# Reshaping a minibinder against an HTH cro/C1-type domain-containing protein

The starting design is a helical minibinder of 83 residues that rests its second and third helices against the target, an HTH cro/C1-type domain-containing protein. All structures and effects on binding described here are computer predictions, not laboratory measurements.

Target sequence: MSKLYERVREARSFTKLTQEALAGELGVTRSAVAQWEMAEGTAPSVENLIGLAKRSGMAFEYLATGRGERTFGPPVSAIAEEPAQYRRLDDQQRVLLSRFDTLAPRQRSGLLDLLLAETKTRRRR

Starting binder: MSEKYKRLLALLDELFEQAYKDAKLNDKPLVEGVRRFIKGKIENGDVDVSFEELARKVYNAASLFMKEKSVEELRKRLEEVLQ

Modelled complex:
Amino acid sequence: MSKLYERVREARSFTKLTQEALAGELGVTRSAVAQWEMAEGTAPSVENLIGLAKRSGMAFEYLATGRGERTFGPPVSAIAEEPAQYRRLDDQQRVLLSRFDTLAPRQRSGLLDLLLAETKTRRRR
Amino acid sequence: MSEKYKRLLALLDELFEQAYKDAKLNDKPLVEGVRRFIKGKIENGDVDVSFEELARKVYNAASLFMKEKSVEELRKRLEEVLQ
């Protein structure tokens, strides 16, 4: 059974970031990250564990407790069950999202270029 | 379990339902993980802080995933639980 400081170190290794770089991304000091990775150092707050889980891809419950799967399952999958918020989409939106997932890569790129062109062309010199 | 903790658990559920709605798609499993972790600690009596501090921690954790408008609206619900 791993200890919290060992799991914090493991999570940082997934990021491939130094303690200083991770500290910068989380808005804490390097010494705080160093403390988190020491057996007798201070523990990260829940907010810091959330940020570390998000950055590293380590599952929050595993990071916080040592129980459960180490990493998230696929957070988005073309085959996955539709999230609850998709159930509130109107028919056109549901068809669009369903068809997007079945498009070949070139077709996806073309559709996104069309949709994004309106927002990109607002940027002028 | 006391009535104030039942109200806190109800607040937790309301906060994390809104956090789930507001969160980016890739963050939704993280929202669910945080919710289960905190709810489990409360239900098991595994808390070592005052009720007020706990309630504020629950609110702050959920707020990391919410839009600013949602955070402001639900602050009133936190204050109701603290009264």
């Amino acid at each position: 059974m791993s200890k919290l400081y060992e799991r914090v170190r493991e999570a940082r290794s997934f990021t491939k970031l130094t303690q200083e770089a991770l500290a910068g991304e989380l808005g804490v000091t390097r010494s705080a990250v160093a403390q988190w990775e020491m057996a007798e150092g201070t523990a990260p707050s829940v907010e810091n564990l959330i940020g570390l889980a998000k950055r590293s891809g380590m599952a929050f419950e595993y990071l916080a407790t040592g129980r459960g799967e180490r990493t998230f399952g696929p957070p988005v999958s073309a085959i996955a069950e539709e999230p609850a918020q998709y159930r509130r989409l109107d028919d056109q939106q549901r068809v669009l999202l369903s068809r997007f997932d079945t498009l070949a890569p070139r077709q996806r790129s073309g559709l996104l270029d069309l949709l994004l062109a309106e927002t990109k062309t607002r940027r002028r010199r | 379990m006391s009535e104030k903790y039942k109200r806190l658990l109800a607040l937790l559920d309301e906060l994390f339902e809104q956090a789930y709605k507001d969160a980016k798609l890739n963050d939704k499993p993280l929202v669910e993980g945080v919710r289960r972790f905190i709810k489990g600690k409360i239900e098991n009596g595994d808390v070592d802080v005052s009720f007020e501090e706990l309630a504020r921690k629950v609110y702050n954790a959920a707020s990391l995933f919410m839009k600013e408008k949602s955070v402001e609206e639900l602050r009133k619900r936190l204050e109701e639980v603290l009264q």

From binder helix 2, Leu30, Val34 and Phe37 cover a largely nonpolar target patch around Ile50, Phe60 and Ala64. Binder Asp27 and Arg36 form salt bridges with target Lys54 and Glu61, respectively. From helix 3, Leu64 lies against target Glu47 and Phe65 against target Ile50.

Each round makes substitutions in the template, meaning the best design so far, and is judged against it.

## Round 1: N60R

Binder Asn60, on helix 3, grazes target Glu47. With arginine here the design ranks about the same, and the template keeps asparagine. Opposite charges might suggest a salt bridge, but the variant cannot be placed reliably enough to show one.

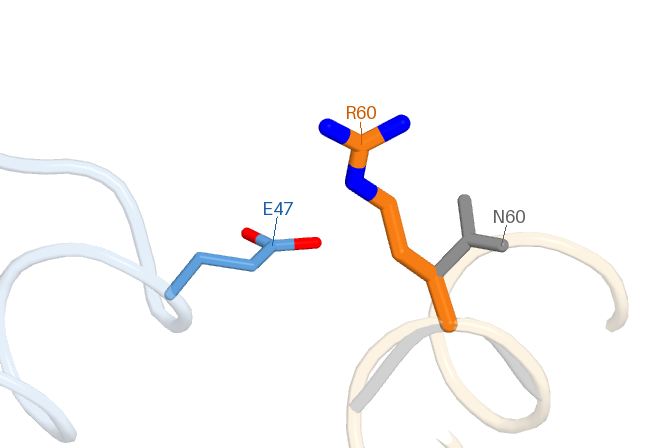
N60R near target Glu47, with the variant laid onto the template's pose; old side chains are gray, new ones orange and target residues blue. The close-ups each come from a single predicted structure, whose polar contacts are dashed; a bond that most other predictions lack is treated as absent in the text.

## Round 2: G33S

Binder Gly33, on helix 2, only brushes target Phe60 and Glu61. The modelled interface improves with serine, and G33S enters the template. The pose shifts, and Ser33 settles against Phe60. A small side chain probably fills space that glycine leaves empty, and may also steady the helix.

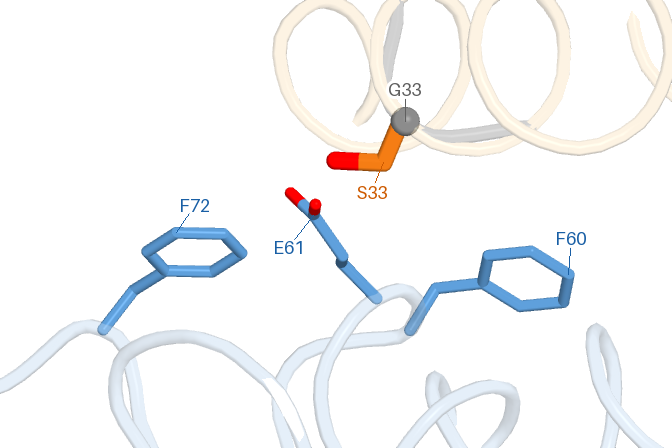
G33S with target Phe60, Glu61 and Phe72, the old binder laid onto the new pose.

## Round 3: L25E, P29R and I38L

All three positions lie on binder helix 2. In the current template, Leu25 contacts target Leu97 and makes a backbone hydrogen bond to target Asp101, Pro29 has no steady partner, and Ile38 skims target Val46.

Predicted affinity rises, and all three substitutions are carried forward. In a shifted pose, Arg29 lies against target Phe72, Glu25 has no lasting contact, and Leu38 still only skims Val46. The new aromatic contact may help, as may removing a proline from a helix, but no single substitution can be credited.

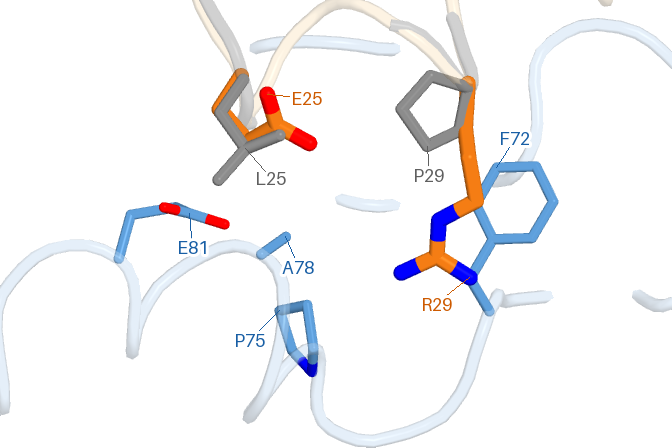
P29R and L25E with target Phe72, Pro75, Ala78 and Glu81, the old binder laid onto the new pose.

## Round 4: L30A, V34M and F37I

Binder Leu30, Val34 and Phe37 all touch target Phe60. On the target, Leu30 also reaches Lys54, Val34 reaches Ile50, and Phe37 reaches Ala64 and Thr65. The variant ranks far worse and is dropped. It has no dependable pose, but reshaping so much of the nonpolar face at once plausibly spoils the fit around Phe60.

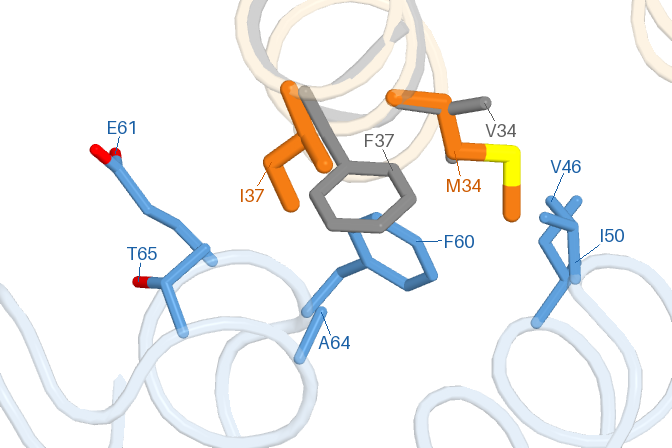
F37I and V34M laid onto the template's pose, with target Val46, Ile50, Phe60, Glu61, Ala64 and Thr65.

## Round 5: A61L

Binder Ala61, on helix 3, lightly touches target Val46 and Ile50. Leucine underperforms in silico, so alanine stays. Leu61 presses against target Val46 and Glu47, while binder Leu64 loses its contact with Glu47. The added bulk seems to win contact at a neighbor's expense.

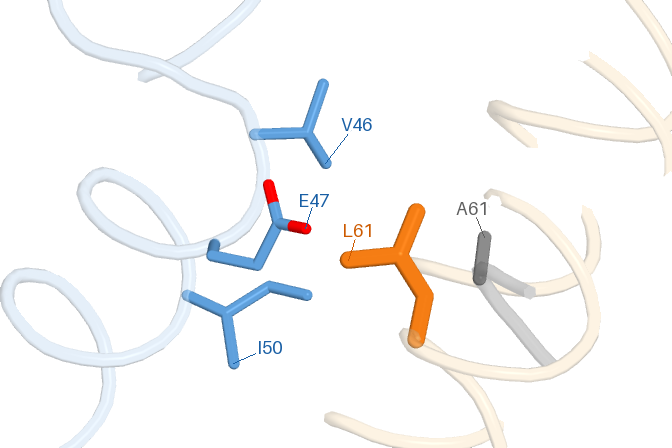
A61L with target Val46, Glu47 and Ile50.

## Round 6: K57H

Binder Lys57, on helix 3, has no consistent contact with the target. Predicted affinity rises sharply with histidine, and this variant becomes the template. His57 nestles against target Val46 and Glu47 and hydrogen-bonds to Glu47, as binder Asn60 now does too. The compact ring probably offers packing surface and a well-placed polar group where flexible lysine does not settle.

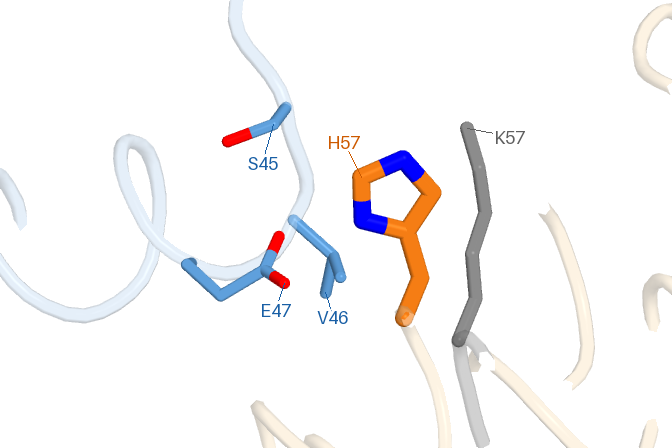
K57H with target Ser45, Val46 and Glu47.

## Round 7: A10K

Binder Ala10 sits on helix 1, with no steady target partner. The ranking is essentially unchanged, and the substitution is not kept. Lys10 finds no partner either, which likely explains why its charge matters so little.

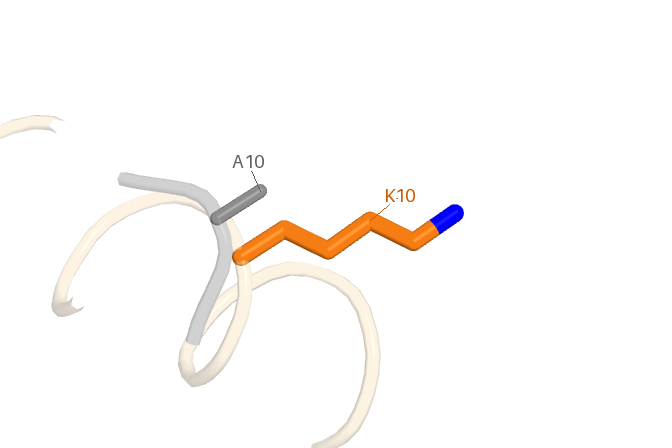
A10K, with no target residue close enough to draw.

## Round 8: L82I

Binder Leu82, on helix 4, lies outside the interface. Predicted affinity holds level, leaving the template as it is. Ile82 also stays clear of the target. Binder His57 loses its packing against target Val46, which suggests that this contact alone is not decisive.

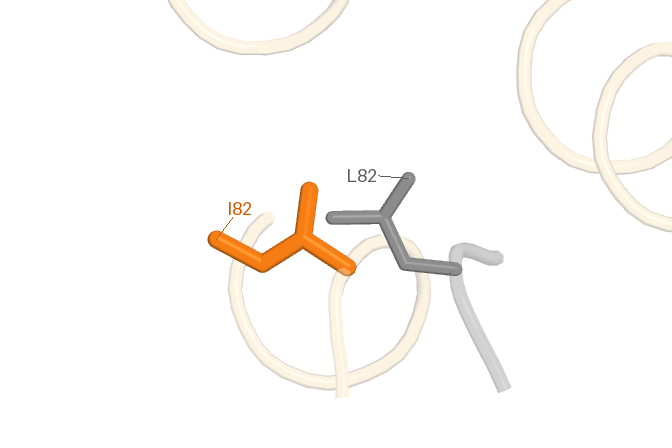
L82I, with no target residue near enough to show.

## Round 9: N60D

Binder Asn60 now rests against target Glu47 and hydrogen-bonds to it. With aspartate the modelled interface deteriorates, and Asn60 is retained. Asp60 still touches Glu47, but replaces a hydrogen-bond donor with a negative charge that probably repels the glutamate. Binder Phe37 and His57 also lose their packing against target Val46.

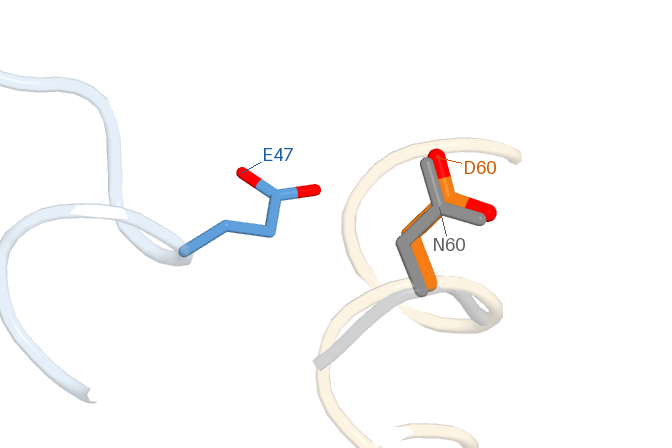
N60D beside target Glu47.

## Round 10: F65L

Binder Phe65, on helix 3, leans on target Ile50. Predicted affinity falls steeply with leucine, so the template stands. Leu65 scarcely reaches Ile50, and the binder adopts a different pose. The larger, flat ring may be needed to hold helix 3 in position.

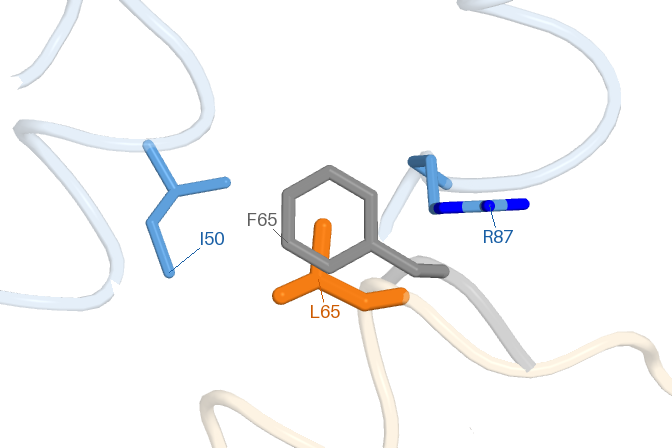
F65L with target Ile50 and Arg87, the old binder laid onto the new pose.

## Round 11: L30M, S33N and R36K

On binder helix 2, Leu30 contacts target Lys54 and Phe60, Ser33 also meets Phe60, and Arg36 pairs with target Glu61. The combination ranks worse and is set aside.

Lys36 preserves the salt bridge. Met30 touches target Ala53 and Lys54 but leaves Phe60, while Asn33 only brushes target Phe60, Glu61 and Phe72. Binder His57 also slips off target Val46. Looser packing around Phe60 is a plausible cause, though the three effects cannot be separated.

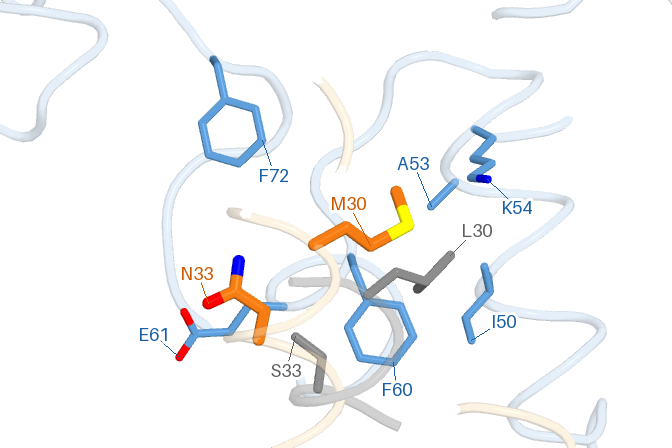
L30M and S33N with target Ile50, Ala53, Lys54, Phe60, Glu61 and Phe72.

## Round 12: V58T

Binder Val58 belongs to helix 3 but makes no stable target contact. Threonine performs about equally in silico and is not adopted. It does not engage the target either, and its similar shape probably makes it easy to accommodate.

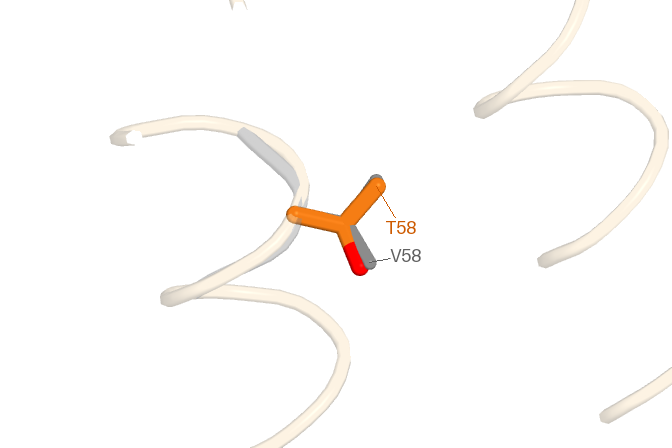
V58T, the old binder laid onto the new pose, with no target residue close enough to draw.

## Round 13: L38F

In the current template, binder Leu38 sits against target Val46. The modelled interface deteriorates greatly with phenylalanine, and leucine remains. Phe38 still meets Val46, but binder Ser33 loses its packing against target Phe60, and binder His57 against target Val46 and Glu47. The larger ring may act as a wedge that disturbs both contact helices.

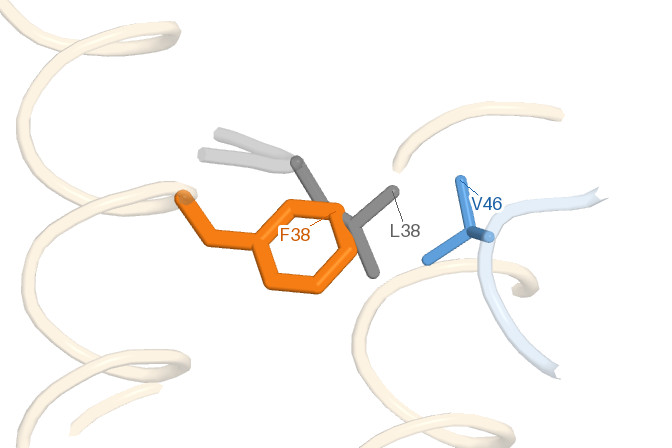
L38F beside target Val46.

## Round 14: A61I

Binder Ala61 now lies just within reach of target Val46, Glu47 and Ile50. The isoleucine variant ranks far worse and is discarded. Ile61 packs against Val46 and Glu47, but binder Asn60 loses its hydrogen bond and packing with Glu47, and binder Phe37 leaves Val46. Together with A61L, this suggests room for only a small side chain.

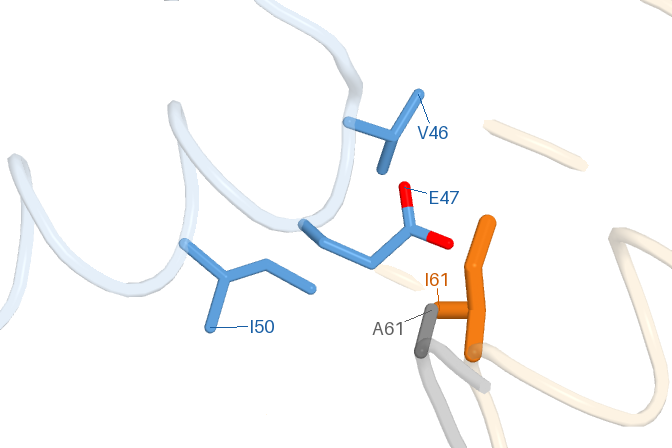
A61I with target Val46, Glu47 and Ile50.

## Round 15: S33R

Binder Ser33 is tucked against target Phe60. With arginine, predicted affinity falls a long way, so serine stays. No trustworthy pose emerges. A long, charged side chain probably cannot fit a space that suits serine.

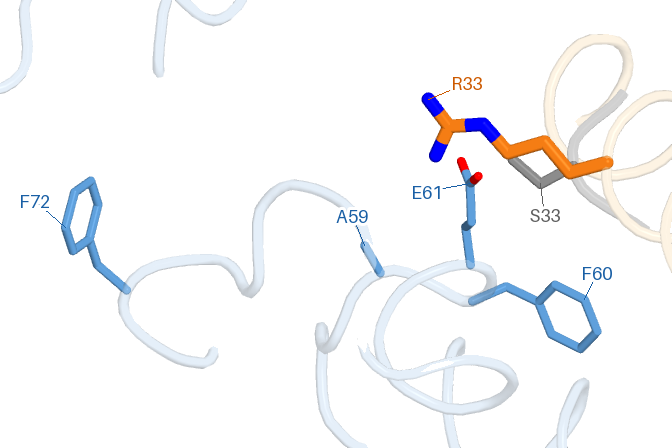
S33R with target Ala59, Phe60, Glu61 and Phe72.

## Round 16: V34Q, R56M and L64A

Binder Val34 contacts target Ile50 and Phe60. On binder helix 3, Arg56 grazes target Glu47, and Leu64 covers both Glu47 and Ile50. The variant underperforms heavily in silico and is not carried forward. Its pose is too uncertain to interpret. Putting a polar amide on the nonpolar patch and trimming Leu64 could both contribute, but neither is tested alone.

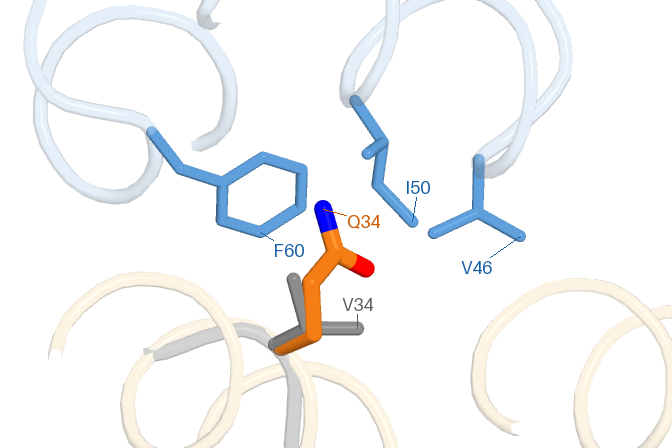
V34Q laid onto the template's pose, with target Val46, Ile50 and Phe60.

## Round 17: F65Y

Tyrosine adds a hydroxyl to binder Phe65, whose ring rests on target Ile50. The design ranks far worse, and phenylalanine is kept. Without a reliable pose, contacts cannot explain the result, although burying a hydroxyl with no partner would be costly.

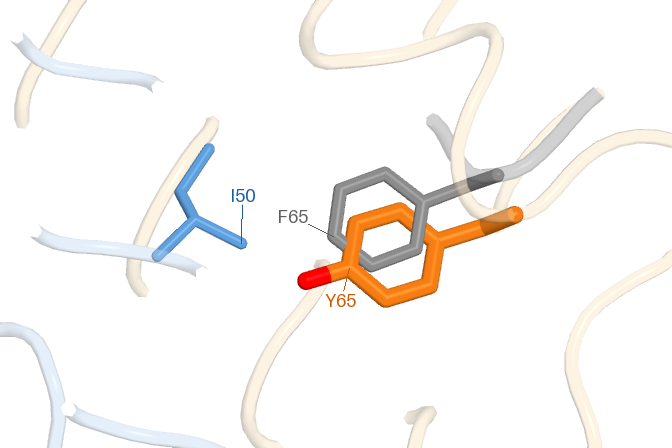
F65Y beside target Ile50.

## Round 18: R29L, L38M and H57R

Binder Arg29 lies against target Phe72, and binder Leu38 against target Val46. Binder His57 touches target Val46 and Glu47, hydrogen-bonding to the latter. Predicted affinity falls sharply, and the template is unchanged.

The pose shifts. Met38 still meets Val46, but Leu29 and Arg57 hold no steady contacts, and binder Asn60 loses its hydrogen bond to Glu47. Arginine resembles the original lysine in failing to engage at position 57, which may account for part of the loss.

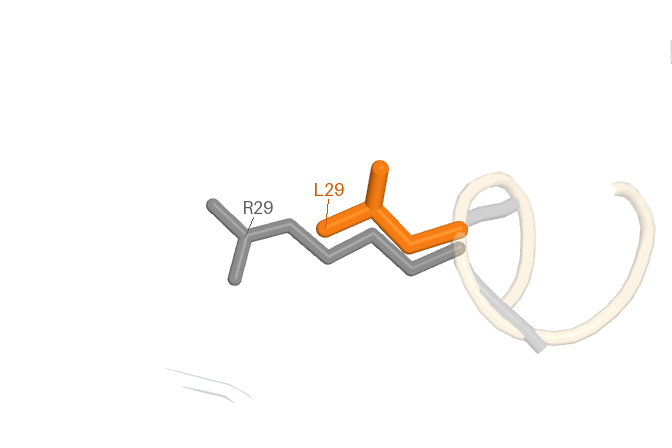
R29L, the old binder laid onto the new pose, with no target residue near enough to show.

## The final design

The best design is the template from round 6, which carries L25E, P29R, G33S, I38L and K57H. It ranks far better than the start, and its interface is predicted with confidence.

Final binder: MSEKYKRLLALLDELFEQAYKDAKENDKRLVESVRRFLKGKIENGDVDVSFEELARHVYNAASLFMKEKSVEELRKRLEEVLQ

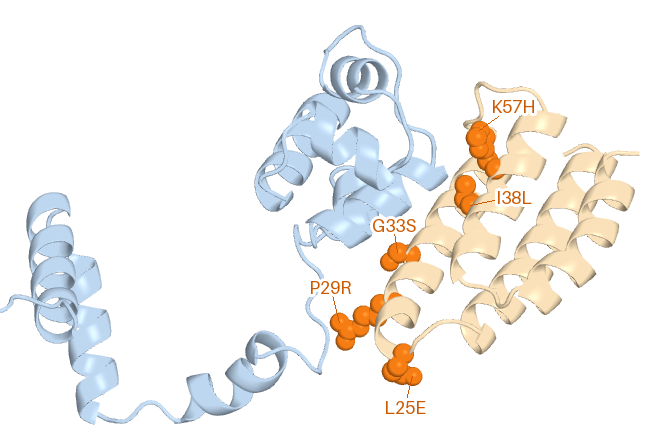
The whole final complex, with the target pale blue, the binder pale orange and side chains that differ from the start as orange spheres.

## What this target wants from a binder

The predictions favor a closely fitted nonpolar face over target Val46, Ile50 and Phe60, supplied by binder Leu30, Val34, Phe37, Leu38, Leu64 and Phe65. Single substitutions support phenylalanine over leucine or tyrosine at position 65, and leucine over phenylalanine at 38. Evidence for the others comes from their contacts and from combined changes. Within this face, binder positions 33 and 61 do best with small side chains, serine and alanine respectively.

Around that core, the models favor hydrogen-bonding partners for target Glu47, namely binder His57 and Asn60. Long, positively charged side chains show no advantage at either position. The best design also keeps salt bridges from binder Asp27 and Arg36 to target Lys54 and Glu61, and lays binder Arg29 against target Phe72, though none of these is tested alone.

The predictions argue against extra bulk at binder positions 33, 38 and 61, a negative charge at 60, and broad remodelling of the nonpolar face. The substitutions tried outside the interface, at 10, 58 and 82, make little difference.